The target is the MPN domain of the UPF0758 protein PG_0894 from Porphyromonas gingivalis.

Target sequence: SITDSRMAYRTISPFLTDLPQEEMWVLLLNQSGKIISMENLSRGGVSETSADVRLIMHKAVSHLASAIILAHNHPSGTVRPSEQDIQLTQRVQKAATLLGFRLNDHLIIGDDGAYFSFADEGLL

Starting binder: SKEEAAKEAINRQIIKEFEPLLKQYDALDKQLKAVRKKGGGKPGPAGKKEEAALKKQMDALIRQGTALRLQSPD

Predicted structure:
């Protein structure tokens, strides 16, 4: 079960380290916090936030997820969220609330074991 | 398979119906933030009444969205 940001990081980071471009992934969780599925949502960055929200919601509904965790990398290796990252997170949180499940966290994966957690930093 | 295709069609329809609810919810959230900002954190009786009405509408949309999700075949 995924109970904190460190566990989420250890689970998803092998898929998001040493990538040449930005990738967005979602972890779909059941009520006990177990991973139902881990899925890649995009490669090469995000240009349309409404399309990304639609895709995330479709996957959550299709798997009957109780919660989700978002994760992506910055090829630069830094972990500071962009304004686009913040806005996407807010839209996903609203959409999840509307459908009756939760956005538990959004992780940004950097170099050398560094990561940023929206939940830990109080941005959820 | 025909069963898998039918389940996917239902889930696509759920998302299609969800999209206008999300647009309405986002619009109400923006109005709520605007009402709170105008009051400087201390709205008068009219501002408090407007905020309560917006929250009530947003809660109704959440109930509709939850009901849509319950239509999923699993």
């Amino acid at each position: 079960s995924i109970t904190d940001s460190r566990m989420a990081y250890r689970t998803i980071s092998p898929f998001l380290t040493d990538l040449p471009q930005e990738e967005m992934w979602v972890l779909l969780l059941n009520q006990s916090g177990k991973i139902i599925s881990m899925e890649n949502l995009s490669r090469g960055g995000v240009s349309e936030t409404s399309a990304d929200v639609r895709l995330i919601m479709h996957k959550a509904v299709s798997h009957l997820a109780s919660a989700i965790i978002l994760a992506h990398n910055h090829p630069s290796g830094t972990v500071r969220p962009s304004e686009q990252d913040i806005q996407l997170t807010q839209r996903v949180q609203k959409a999840a609330t509307l459908l009756g499940f939760r956005l538990n966290d959004h992780l940004i994966i950097g170099d050398d074991g560094a990561y940023f957690s929206f939940a830990d930093e109080g941005l959820l | 398979s025909k069963e898998e295709a039918a389940k996917e069609a239902i889930n696509r329809q759920i998302i299609k119906e969800f999209e206008p609810l999300l647009k309405q919810y986002d619009a109400l959230d923006k109005q709520l933030k605007a009402v709170r900002k105008k009051g400087g954190g201390k709205p008068g009786p009219a501002g408090k009444k407007e905020e309560a009405a917006l929250k009530k509408q947003m809660d109704a949309l959440i109930r509709q969205g939850t009901a849509l999700r319950l239509q999923s075949p699993d």

All structures and binding effects described here were computed, not measured in a laboratory.

The first trial made R12Q and L22F in the binder's first helix. R12 had grazed the target's H58, while L22 lay against its A95 and L98. Once both swaps were made, the binder was predicted to grip far more tightly, and this design became the template, the base for further swaps. Q12 made only glancing contacts, but F22 kept the leucine's partners and added R91 and K94. The ring probably covered more of their aliphatic stems, although Q12 may have contributed.

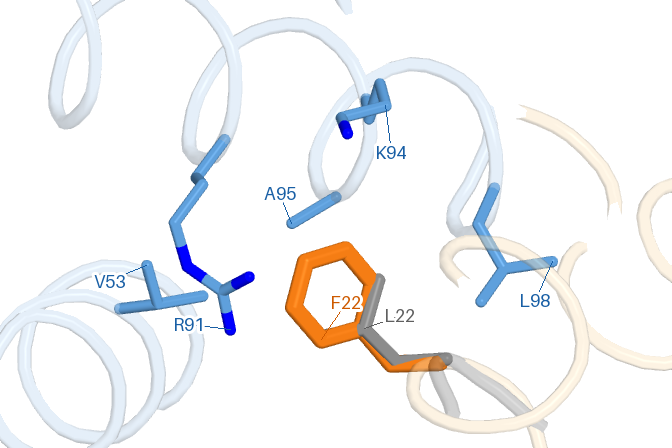
L22F beside target V53, R91, K94, A95 and L98, with the old side chain gray, the new one orange and the target's residues blue. Each close-up shows one of several predicted models, with close polar atoms joined by dashes; the discussion ignores those that don't recur across predictions.

Next came Y25F in the first helix and I62A in the second. Y25 had rested on the target's K94 and L98, and I62 on T97 and L98. The predicted effect on binding was strongly negative, and the template was kept. The variant could not be placed reliably, so losing the tyrosine hydroxyl, shrinking residue 62, or both could have been responsible.

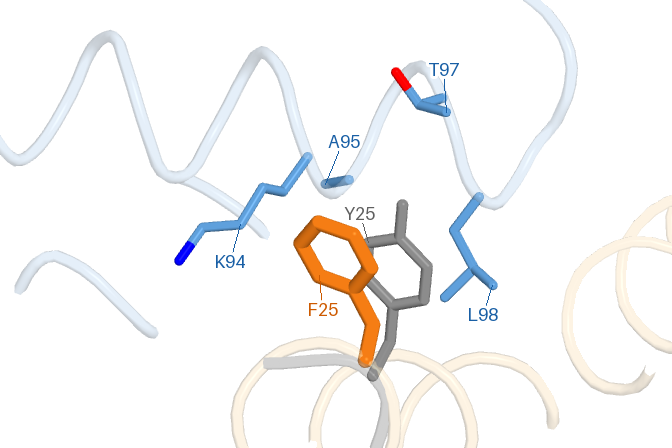
Y25F near target K94, A95, T97 and L98, with the variant laid onto the earlier design's pose.

E8S and N11W changed the start of the first helix, where E8 hydrogen-bonded to the target's H58 and N11 brushed its H58, V61 and S62. With these in place, predicted binding was much weaker than the template's. S8 held no lasting contact. W11 settled against target V61 and S62, but the binder's I14 and S72 lost V61, and its R69 stopped leaning on L99. The bulky indole may have displaced its neighbors, or the serine been too short to hold H58.

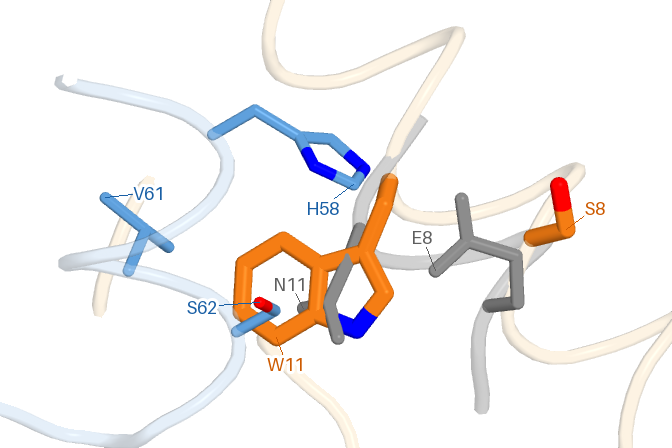
N11W and E8S beside target H58, V61 and S62.

The following trial paired F18Y with T66I. F18, in the first helix, sat among the target's M57, A95, L98 and L99, while T66, in the second, skimmed L98, L99 and G100. The predicted consequence was greatly weakened binding, with no trustworthy pose. Burying a hydroxyl in so nonpolar a patch is plausibly costly, though T66I could share the blame.

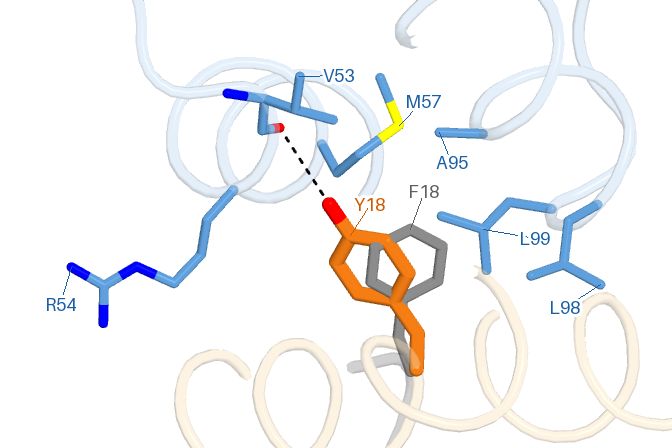
F18Y among target V53, R54, M57, A95, L98 and L99.

I15D and I62S then replaced an isoleucine in each helix. I15 had lain across the target's R54, M57 and H58, and I62 against T97 and L98. When the pair was modeled, the complex was greatly destabilized. The binder's S62 hydrogen-bonded to the T97 backbone and still touched L98. D15 formed a salt bridge with R54 but gave up the isoleucine's packing, and E8 lost its bond to H58. An exposed ion pair was probably poor payment for that nonpolar cover.

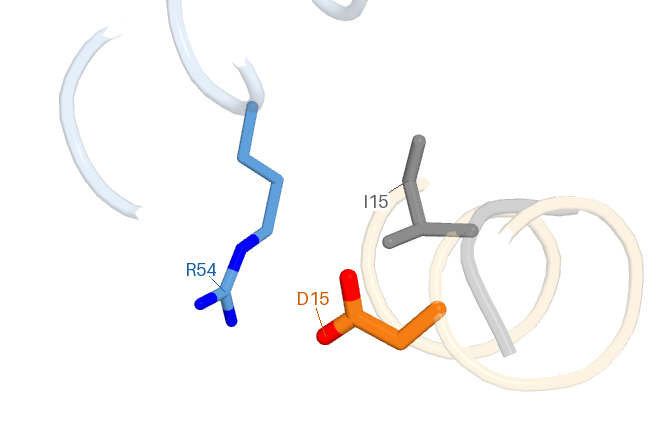
I15D beside target R54, with the old binder laid onto the new pose.

The next swaps were K30Q, at a first-helix position with no regular target contact, and S72A, in the binder's C-terminal loop, where the serine hydrogen-bonded to the backbone of target V61. Once they were made, the predicted grip was tighter, and both entered the template. Q30 also stayed clear of the target, and A72 only brushed V61 and L64. The contacts did not explain the gain, though the serine's bond was evidently dispensable.

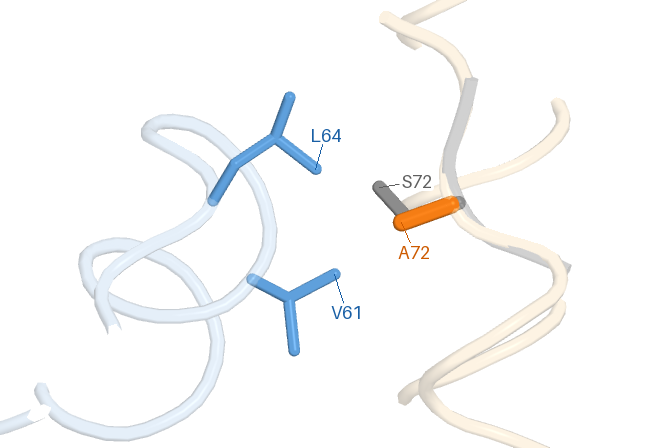
S72A beside target V61 and L64.

E8A and R69E were tried together. E8 bonded to the target's H58, while R69, in the second helix, lay against L99 and hydrogen-bonded to the backbone of L99 and G100. The computed effect was strongly negative, and no dependable pose emerged. Arginine suits the exposed carbonyls at the end of a helix, whereas glutamate cannot donate hydrogen bonds to them. That could explain the loss, but so could removing E8 again.

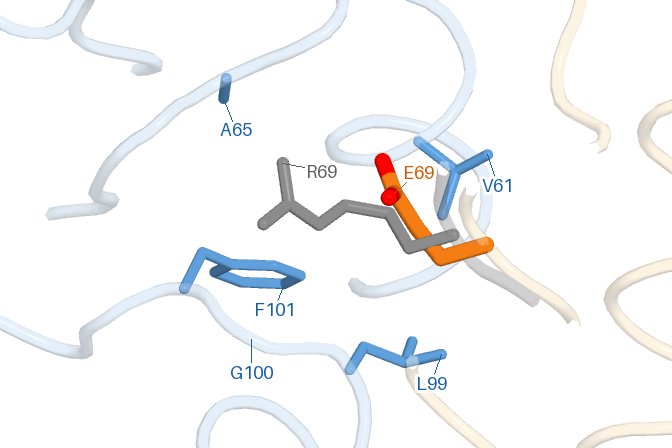
R69E near target V61, A65, L99, G100 and F101.

A72Y and D74V both altered the C-terminal loop, where A72 grazed the target's V61 and L64 and D74 rested on L64. With them in place, predicted binding was far weaker than the template's. Y72 found no stable partner and V74 scarcely reached L64. New hydrogen bonds from N11 to target S62 and from R69 to the A65 backbone did not compensate. The more hydrophobic tail apparently failed to seat against this edge of the site.

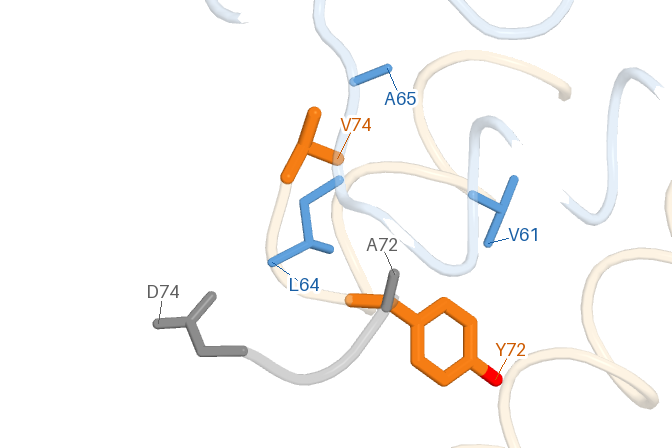
A72Y and D74V beside target V61, L64 and A65.

L21M and D29V followed in the first helix. L21 just reached the target's L98, and D29 both touched K94 and formed a salt bridge with it. The predicted consequence was essentially preserved binding, so the template stayed. M21 made fuller contact with L98, and V29 still touched K94 without pairing with its charge. The binder's K33 also no longer sat near that lysine, so better packing and less repulsion may have offset the lost bridge.

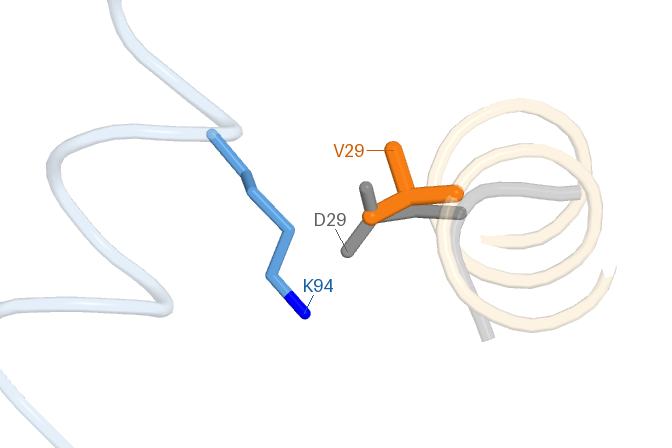
D29V beside target K94.

I14L and F18H lay a turn apart on the first helix. I14 had leaned on the target's V61, and F18 occupied the patch formed by M57, A95, L98 and L99. In the model, the complex was severely destabilized, and the binder's position became uncertain. As with tyrosine, a polar group at 18 seemed a poor match for these neighbors, although I14L could not be cleared.

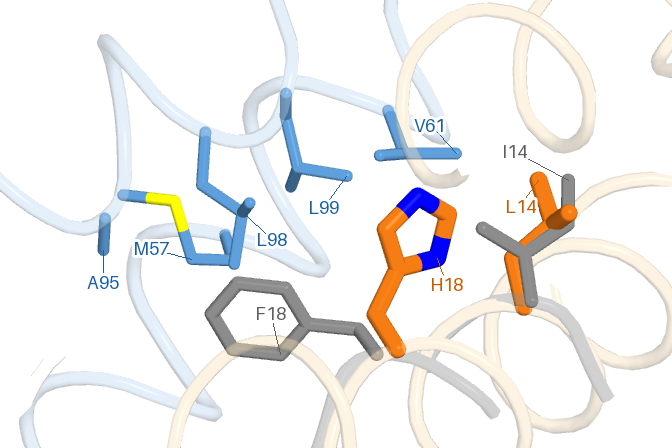
F18H and I14L near target M57, V61, A95, L98 and L99, with the variant laid onto the earlier design's pose.

Q12R and F22M revisited two first-helix positions. Q12 was skimming the target's H58, and F22 spanned R91, K94, A95 and L98. Once these swaps were made, the binder was predicted to hold more loosely than the template. R12 touched H58 just as lightly, but M22 no longer reached R91, and D74 came away from L64. This fitted the idea that the ring's breadth mattered, without separating it from the change at 12.

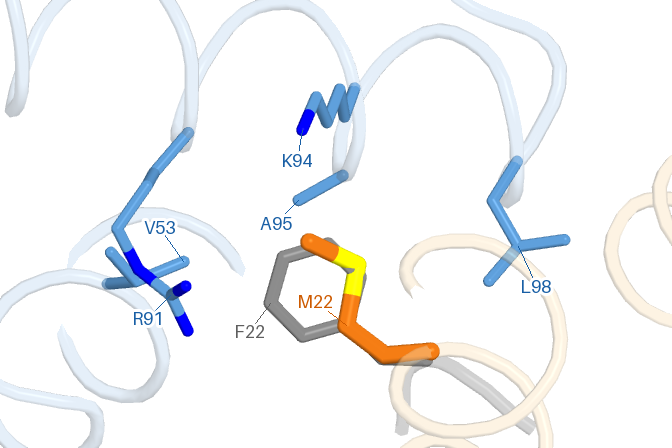
F22M among target V53, R91, K94, A95 and L98.

I15T and F22W came next, replacing the isoleucine over the target's R54, M57 and H58 and the phenylalanine over R91, K94, A95 and L98. Their predicted effect was strongly negative. T15 hydrogen-bonded to H58 but left R54 and M57. W22 kept the ring's partners and added V53, yet D26 lost its salt bridge to R91 and D74 lost L64. Threonine was probably too small and polar, and the indole may also have crowded D26.

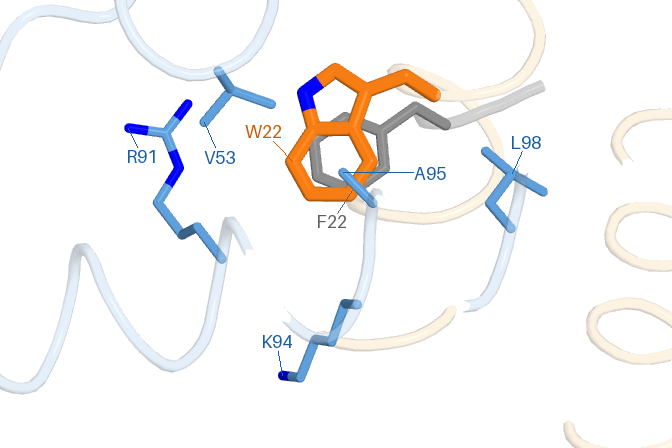
F22W among target V53, R91, K94, A95 and L98.

Q12Y and D26M also fell in the first helix, where Q12 grazed the target's H58 and D26 formed salt bridges with R91 and K94. With both in place, predicted binding was about the same as the template's, and neither was kept. Y12 made no persistent contact, M26 lay against K94, and F22 now reached V53. Nonpolar contact seemed able to stand in for the salt bridges, much as at position 29.

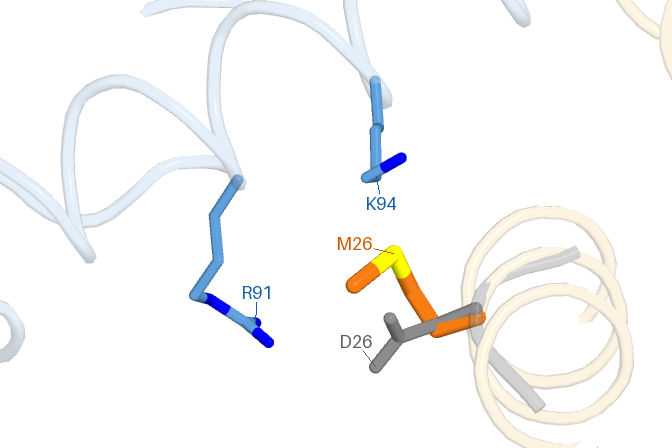
D26M beside target R91 and K94.

Another trial combined D29E, at the first-helix aspartate paired with the target's K94, and G65P, at a second-helix glycine lying close to L98 and L99. The computed consequence was much weaker binding, with no reliable pose. Since glutamate keeps the charge and valine had been tolerated at 29, the likelier cause was the proline, which lacks the amide hydrogen a helix needs.

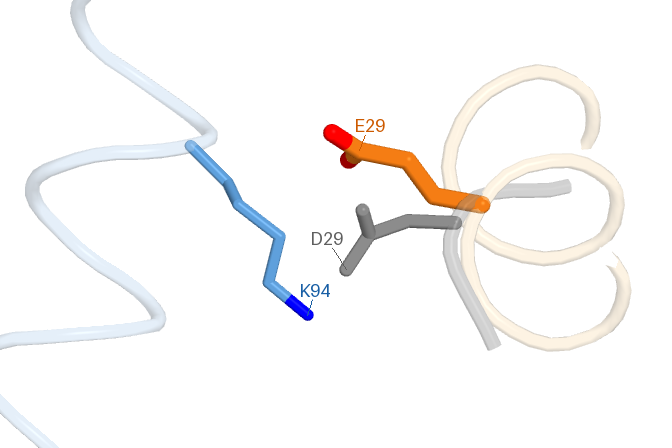
D29E near target K94, with the variant laid onto the earlier design's pose.

I15M was then paired with I62S. I15 still covered the target's R54, M57 and H58, and I62 rested on T97. When these were modeled, the complex was stabilized, and the design became the new template. M15 kept the isoleucine's partners, while the binder's S62 touched L98 and hydrogen-bonded to the backbone of T97 and L98. N11 also came against target S62, and Q12 bonded to R54. Flexible packing and the new backbone bonds may both have helped. Because I62S had also accompanied I15D, the aspartate now looked the likely cause of that earlier loss.

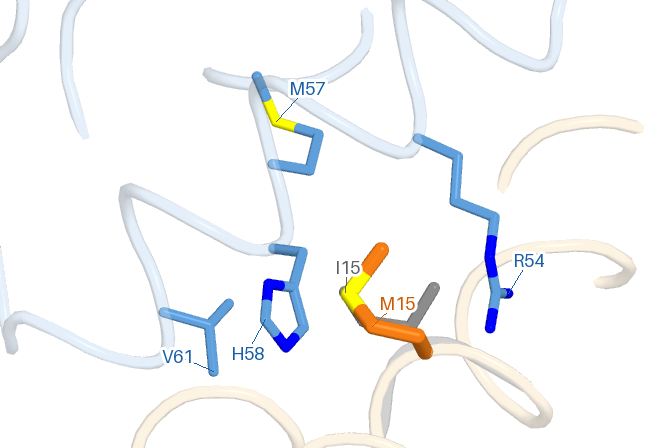
I15M beside target R54, M57, H58 and V61.

I14V and S62G each shortened a side chain. The binder's I14 lay on target V61, and its second-helix S62 bonded to the T97 and L98 backbone. Once they were made, the predicted grip was far looser than the template's. V14 only grazed V61, and G62 made no hydrogen bonds and hardly met L98. N11 also lost target S62, and R69 traded its backbone bond to L99 for one to A65. Either truncation could have loosened the fit, and glycine may also have weakened the helix.

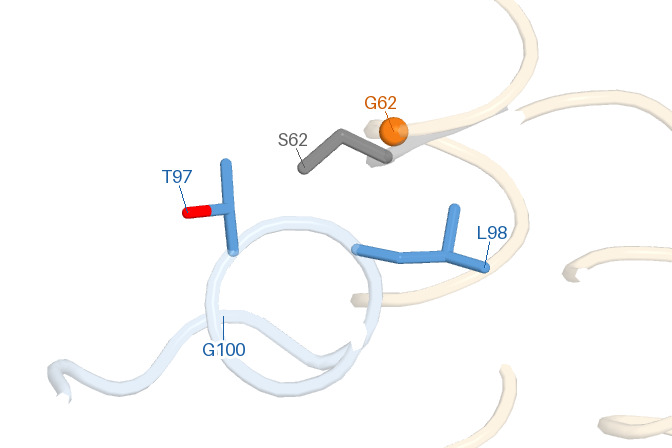
S62G beside target T97, L98 and G100.

The best design was therefore the template made by I15M and I62S, which also carried R12Q, L22F, K30Q and S72A. It was predicted to bind far better than the starting binder, with a confidently modeled interface.

Final binder: SKEEAAKEAINQQIMKEFEPLFKQYDALDQQLKAVRKKGGGKPGPAGKKEEAALKKQMDALSRQGTALRLQAPD

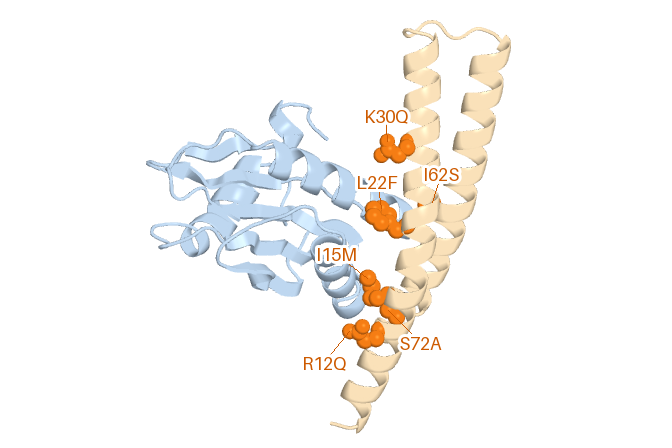
The whole final complex, with the target pale blue, the binder pale orange and the side chains that differ from the start as orange spheres.

Because the swaps came in pairs, the preferences at single positions remained inferences. The predictions favored a nonpolar face on the binder's first helix: isoleucine at 14 against target V61, methionine or isoleucine at 15 across R54, M57 and H58, phenylalanine at 18 among M57, A95, L98 and L99, and phenylalanine at 22 reaching from L98 to R91, with Y25 alongside. Around that core they favored hydrogen bonds, from E8 to target H58 and from serine at 62 and arginine at 69 to the target backbone between T97 and G100. The salt bridges at 26 and 29 appeared replaceable by nonpolar contact, and position 12 seemed permissive. The predictions argued against polar side chains at 15 or 18, tryptophan at 11 or 22, alanine or glycine at 62, proline at 65, an acid at 69, and a bulky, hydrophobic tail.